# Fitting an antibody to a YdeI/OmpD-associated protein

How do you cover a greasy surface and satisfy charged groups right beside it? Our target, a YdeI/OmpD-associated family protein from Thermocaproicibacter melissae, poses that problem with a methionine-rich helical face next to an acidic stretch. Nothing here was made or tested: every structure and binding effect is computed.

The target sequence, possibly a single domain: MMDDKKKSGAELPIGLMMSLAMNPDAMKNFSQLDDEKQSSVIRYIESANTGDEARTRIGDAVDELSKGNIQFFG

The starting antibody Fv: VH: EVQLVESGGGLVQPGGSLRLSCAASGFTFGLYSIHWVRQAPGKGLEWVASIYPLNGFTSYADSVKGRFTISADTSKNTAYLQMNSLRAEDTAVYYCARKAFYVGGGSRLDYWGQGTLVTVSS VL: DIQMTQSPSSLSASVGDRVTITCRASQSTNNSVAWYQQKPGKAPKLLIYSDSTLQSGVPSRFSGSRSGTDFTLTISSLQPEDFATYYCQQRYKLVWTFGQGTKVEIK

The two are predicted to dock like this:
Amino acid sequence: MMDDKKKSGAELPIGLMMSLAMNPDAMKNFSQLDDEKQSSVIRYIESANTGDEARTRIGDAVDELSKGNIQFFG
Amino acid sequence: EVQLVESGGGLVQPGGSLRLSCAASGFTFGLYSIHWVRQAPGKGLEWVASIYPLNGFTSYADSVKGRFTISADTSKNTAYLQMNSLRAEDTAVYYCARKAFYVGGGSRLDYWGQGTLVTVSS
Amino acid sequence: DIQMTQSPSSLSASVGDRVTITCRASQSTNNSVAWYQQKPGKAPKLLIYSDSTLQSGVPSRFSGSRSGTDFTLTISSLQPEDFATYYCQQRYKLVWTFGQGTKVEIK
């Protein structure tokens, strides 16, 4: 269905959701973040220039969330 | 089109049990959390419970903890609310609603079902 | 937990009036507020999210703003279809909280 410039954005929620599903601590910490911090995590991932970079940023974000390190995202 | 359809409401005596269903269609179920929100007759909206269907992560309002269980079956695109030890104050229209998980800022429920009435009365 | 206190609880207004509804959070957070419209016998409908962003299909006469812990819904020129009950909502951690509602009635 998605055939425009937002195709990578449509895949991003699935990648983040799957990674959070596999890491309960990261899921809990992300879910408890206020709206601004949740937006910061999303913007960090969305600023990637390629799909490979986006996947790397998802991994980094989930790892830092599992540690409780919200300062990583600004 | 996005649809959420609640079912399973009815009349039940205090102390009884009832299971509500929220059948979802028109969207990718795993990209959204599902929420139950109730409204007692003539009263305002009260959040009850939430679930993230992909990993089963749940949260509950204090008023229902230990009595209600939210669950989901992703193969059926359906969320459930198992209500036990029902009390008169649980009488309400029960809505299910969704939140997109991919937009982190601005928590909001963008689509709602039409609700199902639960009446707890002697 | 956060309490969301709406004022007024009800109001009467005429078509064409400017209507302002305020929602106050019991403490400061970095969470935004959403606003919902509910007509009798119907489910709530999302109007505004992230304090001031209009949901798709919502008329531009609706607007939202924030000042500290005070959140405001404004209808710039009330229309007949706007007579309804309005709710604010905020999430704090895992808990979702609605205001008690503001009923807008025809004068």

Numbering is sequential along each chain. Binder residues are marked VH or VL, and each round is compared with the parent, the best design so far.

At the outset, VH loops cover the target's hydrophobic residues, including M17 and M27, while VL N30, N31 and R91 face target D34 and D35.

## Round 1: VH G104V and VL N30T

Under VH G104V and VL N30T, the interface is predicted to become stronger. In CDR-H3, glycine only grazes target S39 and I42, whereas valine rests against both, plausibly filling spare room. In CDR-L1, threonine keeps asparagine's hydrogen bond to target D34, with less packing. We cannot divide the credit, and both swaps enter the parent.

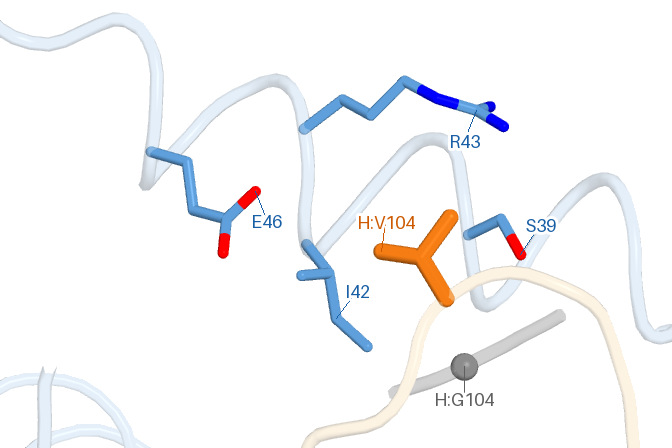
VH G104V near target S39, I42, R43 and E46, with the old side chain gray, the new one orange and target residues blue. Each close-up shows one of several predicted models, with close polar atoms joined by dashes; the description keeps to bonds found in a majority of the models.

## Round 2: VH Y32F and VH S107H

A quick pass on VH Y32F and S107H: the pair seems to hurt predicted binding. Position 32, in CDR-H1, has no steady contact either way. In CDR-H3, histidine trades serine's hydrogen bonds to target D35 for one to Q38. The pose shifts, and VH F101 loses target L20 and F30. The ring may be too bulky here, and we keep the parent.

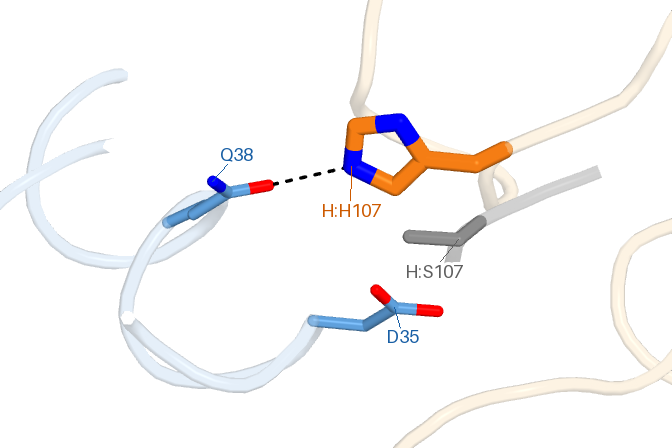
VH S107H beside target D35 and Q38.

## Round 3: VH D110E and VL L94G

Next we model VH D110E and VL L94G, which appear to impair binding severely. Neither acid at 110, in CDR-H3, holds the target. Leucine in CDR-L3 lies against target S31 and Q32, which glycine hardly reaches, and the pose moves. Lost packing may contribute. The parent stands.

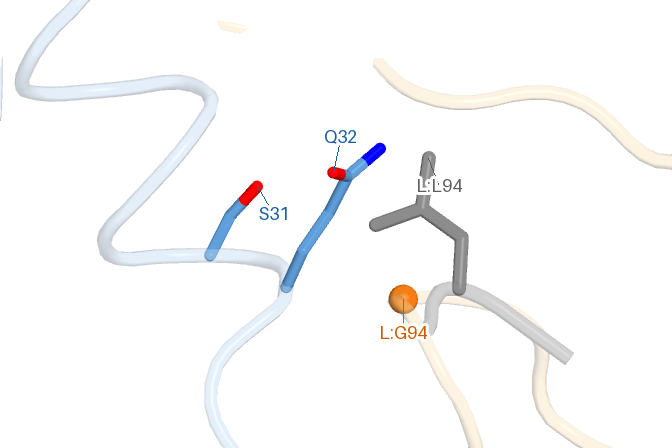
VL L94G beside target S31 and Q32.

## Round 4: VH D110Y and VL S56M

With VH D110Y and VL S56M, the predicted interface becomes much weaker. Neither VH D110 nor VL S56, in CDR-L2, has a steady target contact, and the variant cannot be placed reliably. Contacts do not explain this loss, and both swaps are dropped.

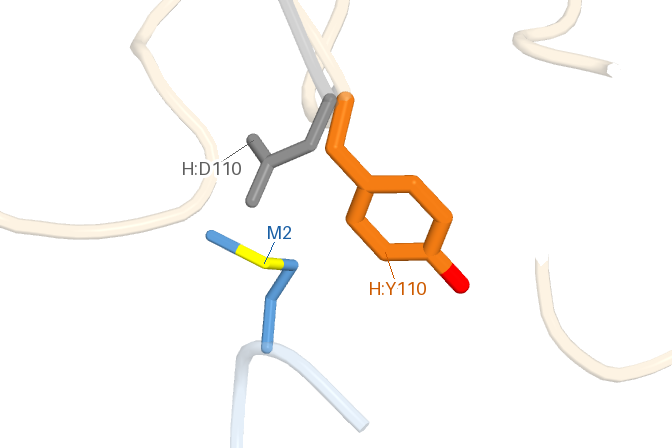
VH D110Y, laid onto the parent's pose, with target M2.

## Round 5: VH G30D and VH S107T

A first look at VH G30D and S107T suggests a heavy cost to predicted binding. VH G30, in CDR-H1, skims target M17, and VH S107 hydrogen-bonds to D35. The new pose is uncertain, but a charge beside methionine, or an extra methyl beside D35, could be unwelcome. Neither swap stays.

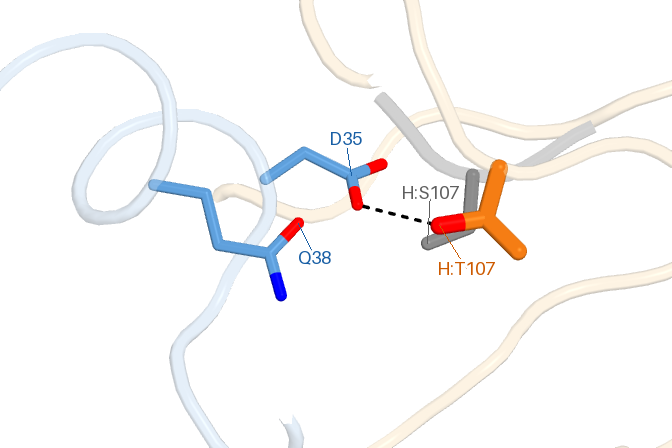
VH S107T with target D35 and Q38.

## Round 6: VH F57A and VH Y102F

Modeled together, VH F57A and Y102F appear to impair binding greatly. VH F57, in CDR-H2, covers target M27, K28 and S31, while VH Y102, in CDR-H3, touches L12, P13, L16, I42 and E46. In the shifted pose, neither replacement keeps a steady contact. Losing a ring or a hydroxyl could be responsible, and we discard both swaps.

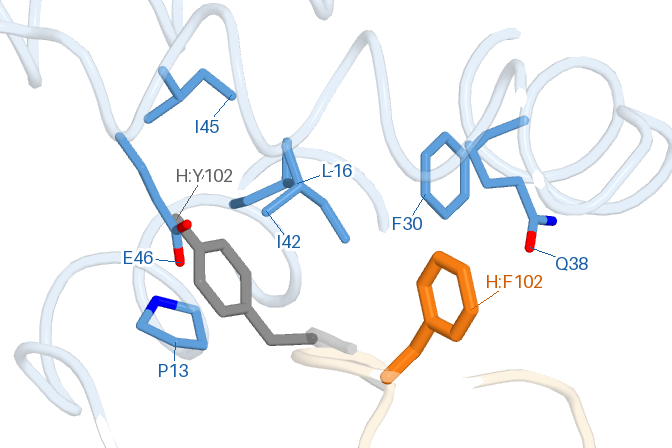
VH Y102F amid target P13, L16, F30, I42 and E46.

## Round 7: VH R98K and VL N31I

Under VH R98K and VL N31I, we expect a far weaker interface. VH R98, at the base of CDR-H3, has no lasting target contact. VL N31, in CDR-L1, hydrogen-bonds to target D34 and the backbone of D35, which an isoleucine side chain cannot do. That is a possible cause, though no dependable pose emerges. The parent stays.

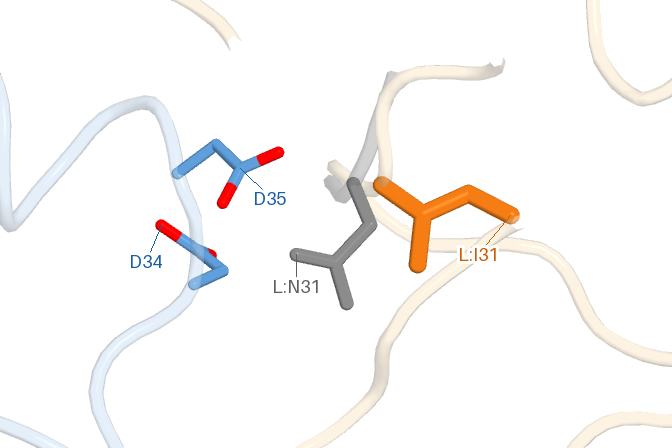
VL N31I beside target D34 and D35.

## Round 8: VH Y102E and VL T30N

A quick pass on VH Y102E and VL T30N: predicted binding seems to suffer badly. Glutamate would bring negative charge to tyrosine's largely hydrophobic surroundings, near target E46. Asparagine restores the starting residue where VL T30 bonds to target D34. The placement is unresolved, so a charge mismatch is only an inference. Neither is kept.

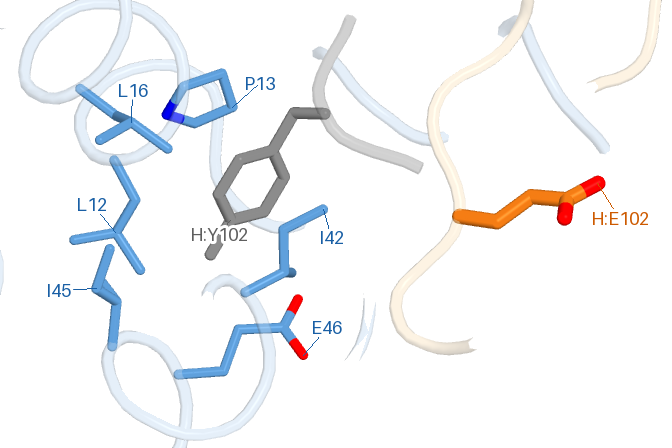
VH Y102E, laid onto the parent's pose, near target L12, P13, L16, I42 and E46.

## Round 9: VL K93G

Here we model VL K93G alone, and it appears to enhance binding. Both lysine and glycine at this CDR-L3 position only brush target S31 and Q32, but the pose changes. VH Y102 and V104 gain backbone-to-backbone hydrogen bonds with target L12 and A10, respectively. VH F101 picks up L12, while some packing against P13, I14 and F30 is lost. Perhaps glycine's small size or flexibility lets the antibody resettle. This becomes the parent.

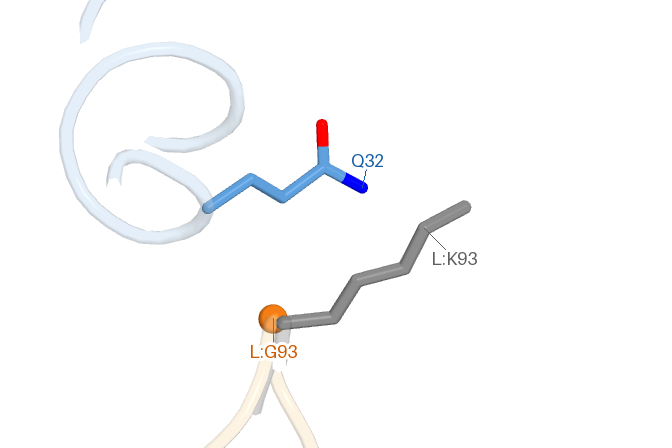
VL K93G beside target Q32.

## Round 10: VH Y102K and VL T30V

With VH Y102K and VL T30V, the interface is predicted to weaken sharply. VH Y102 now leans on target E11 and bonds to L12, while VL T30 hydrogen-bonds to the backbone of E36. Lysine removes the ring and valine the hydroxyl. Either might matter, but the pose is too uncertain to say. We retain the parent.

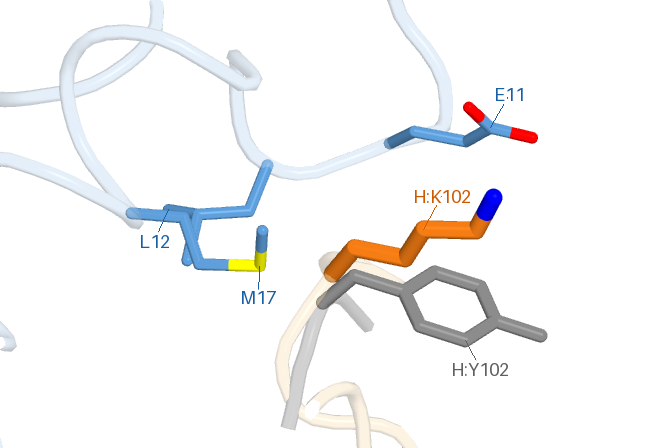
VH Y102K with target E11, L12 and M17.

## Round 11: VH N55I and VL N31H

At a glance, VH N55I and VL N31H seem very damaging to predicted binding. VH N55, in CDR-H2, hydrogen-bonds to the backbone of target A21, as VL N31 does to D35. Isoleucine has no polar group, and histidine has a different shape. With no trustworthy pose, we can only suspect that the compact amides fit better. Both asparagines stay.

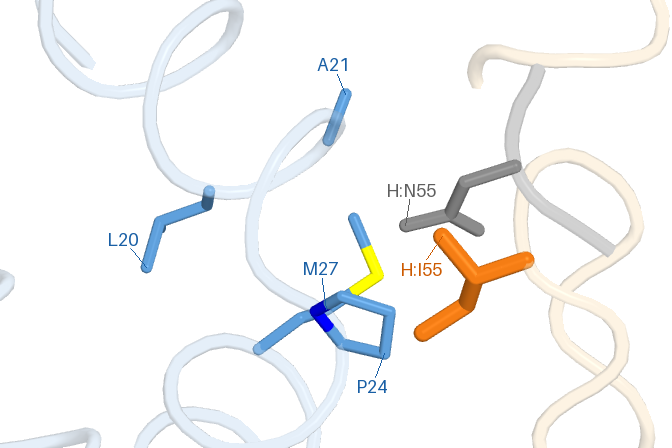
VH N55I near target L20, A21, P24 and M27.

## Round 12: VH G106H and VL T30N

The model for VH G106H and VL T30N points to impaired binding. In CDR-H3, glycine's backbone hydrogen bond to target D35 disappears with histidine, possibly through crowding. VL N30 bonds to target D34 in place of threonine's bond to the E36 backbone. The parent is unchanged.

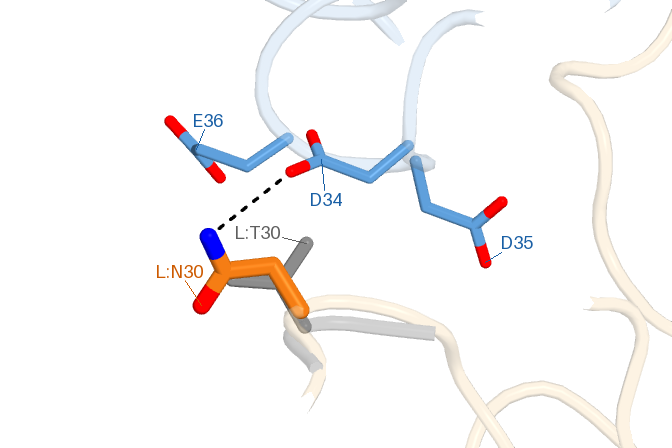
VL T30N beside target D34, D35 and E36.

## Round 13: VH F57L and VH V104G

Under VH F57L and V104G, the computed interface becomes weaker. Leucine still covers target M27 and K28. Glycine, however, gives up valine's packing against target L12, F30, Q38 and I42, along with the backbone bond to A10. That makes position 104 the likelier cause, consistent with round 1. Neither swap is retained.

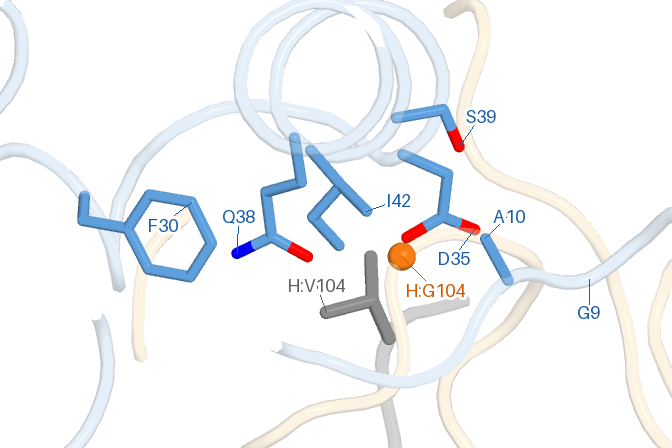
VH V104G near target A10, F30, Q38, S39 and I42.

## Round 14: VH N55V and VH Y102D

A quick pass on VH N55V and Y102D: they seem to hurt predicted binding greatly. Valine lacks the amide that reaches the target A21 backbone, and aspartate would put a charge beside target E11. Both are plausible liabilities, though the variant finds no reliable placement. We keep the parent.

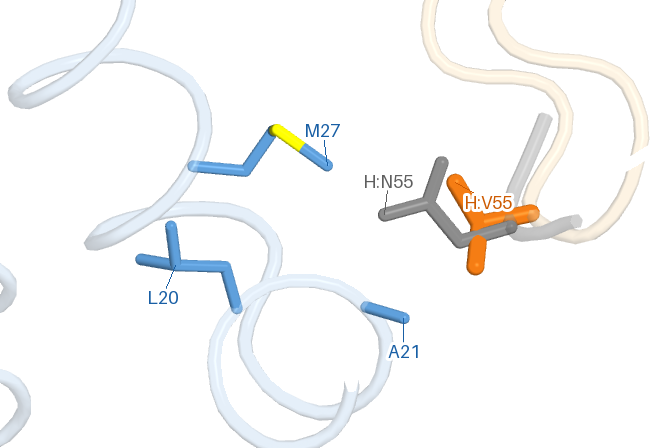
VH N55V, laid onto the parent's pose, near target L20, A21 and M27.

## Round 15: VL T30N and VL L94N

What we model here is VL T30N with L94N, and it appears to impair binding. VL N30 again exchanges the target E36 backbone bond for one to D34. VL N94 gains a hydrogen bond to target S31 but loses leucine's contact with Q32. Either exchange could be costly, so the parent stands.

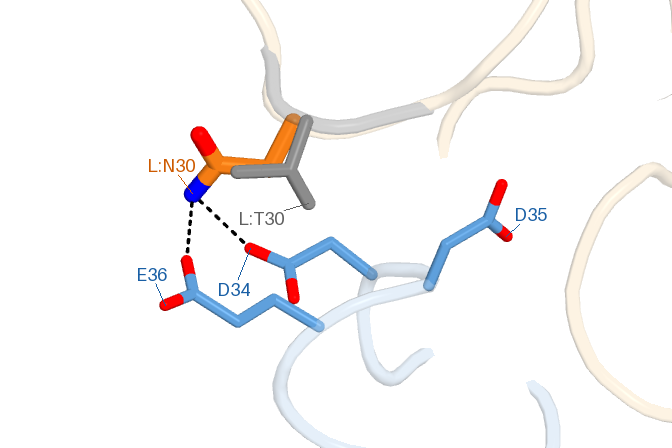
VL T30N with target D34, D35 and E36.

## Round 16: VH F101W and VL L94N

Under VH F101W and VL L94N, the interface is predicted to become stronger. In CDR-H3, tryptophan keeps phenylalanine's contacts with target L12, M17 and M27 and adds A21, suggesting room for a broader ring. VL N94 now retains leucine's packing against target S31 and Q32 while hydrogen-bonding to S31 and the K28 backbone. Since L94N also appears in round 15, its value may depend on its companions. Both swaps are carried forward.

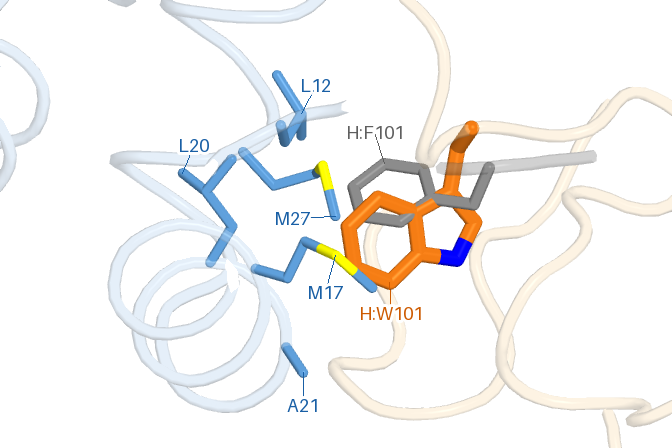
VH F101W among target L12, M17, L20, A21 and M27.

## What this target asks of a binder

The best design carries VH F101W and G104V with VL N30T, K93G and L94N. It is predicted to bind far better than the start, with a confidently modeled interface.

Its sequence: VH: EVQLVESGGGLVQPGGSLRLSCAASGFTFGLYSIHWVRQAPGKGLEWVASIYPLNGFTSYADSVKGRFTISADTSKNTAYLQMNSLRAEDTAVYYCARKAWYVVGGSRLDYWGQGTLVTVSS VL: DIQMTQSPSSLSASVGDRVTITCRASQSTTNSVAWYQQKPGKAPKLLIYSDSTLQSGVPSRFSGSRSGTDFTLTISSLQPEDFATYYCQQRYGNVWTFGQGTKVEIK

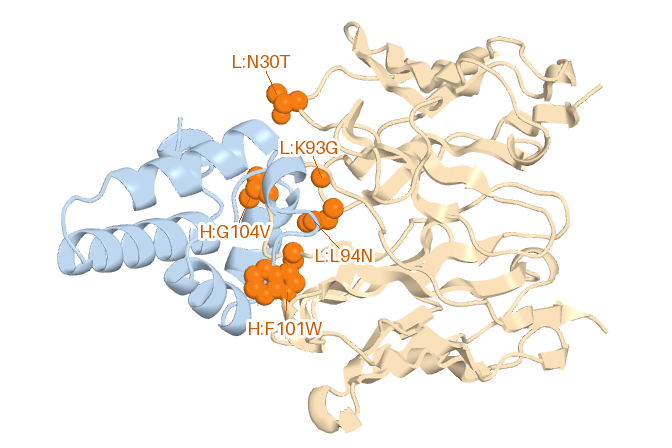
The final complex, with the target pale blue, the binder pale orange and side chains that differ from the start as orange spheres.

On the hydrophobic face, the predictions favor aromatic cover: VH W101 over target L12, M17, A21 and M27, VH Y102 against E11 and M17, and VH Y52 and F57 at M27. VH V104 supplies a compact hydrophobe against target I42, and the backbones of VH 102 and 104 pair with the target's A10–L12 loop.

Elsewhere, they favor small polar side chains that reach the target's backbone: threonine at VL 30 and asparagine at VL 31, VL 94 and VH 55. VL R91, never varied, forms a salt bridge with target D35. Glycine at VL 93, the only swap tested alone, seems to help indirectly.

The predictions discourage replacing VH Y102, especially with a charged residue, adding bulk at VH 106 or 107, and stripping VH 57, VH 104 or VL 94 of their packing. They also disfavor replacing VH N55, VL N31 or even VH D110, which makes no steady contact. Each of these warnings comes from paired swaps, so it is less certain for any single position.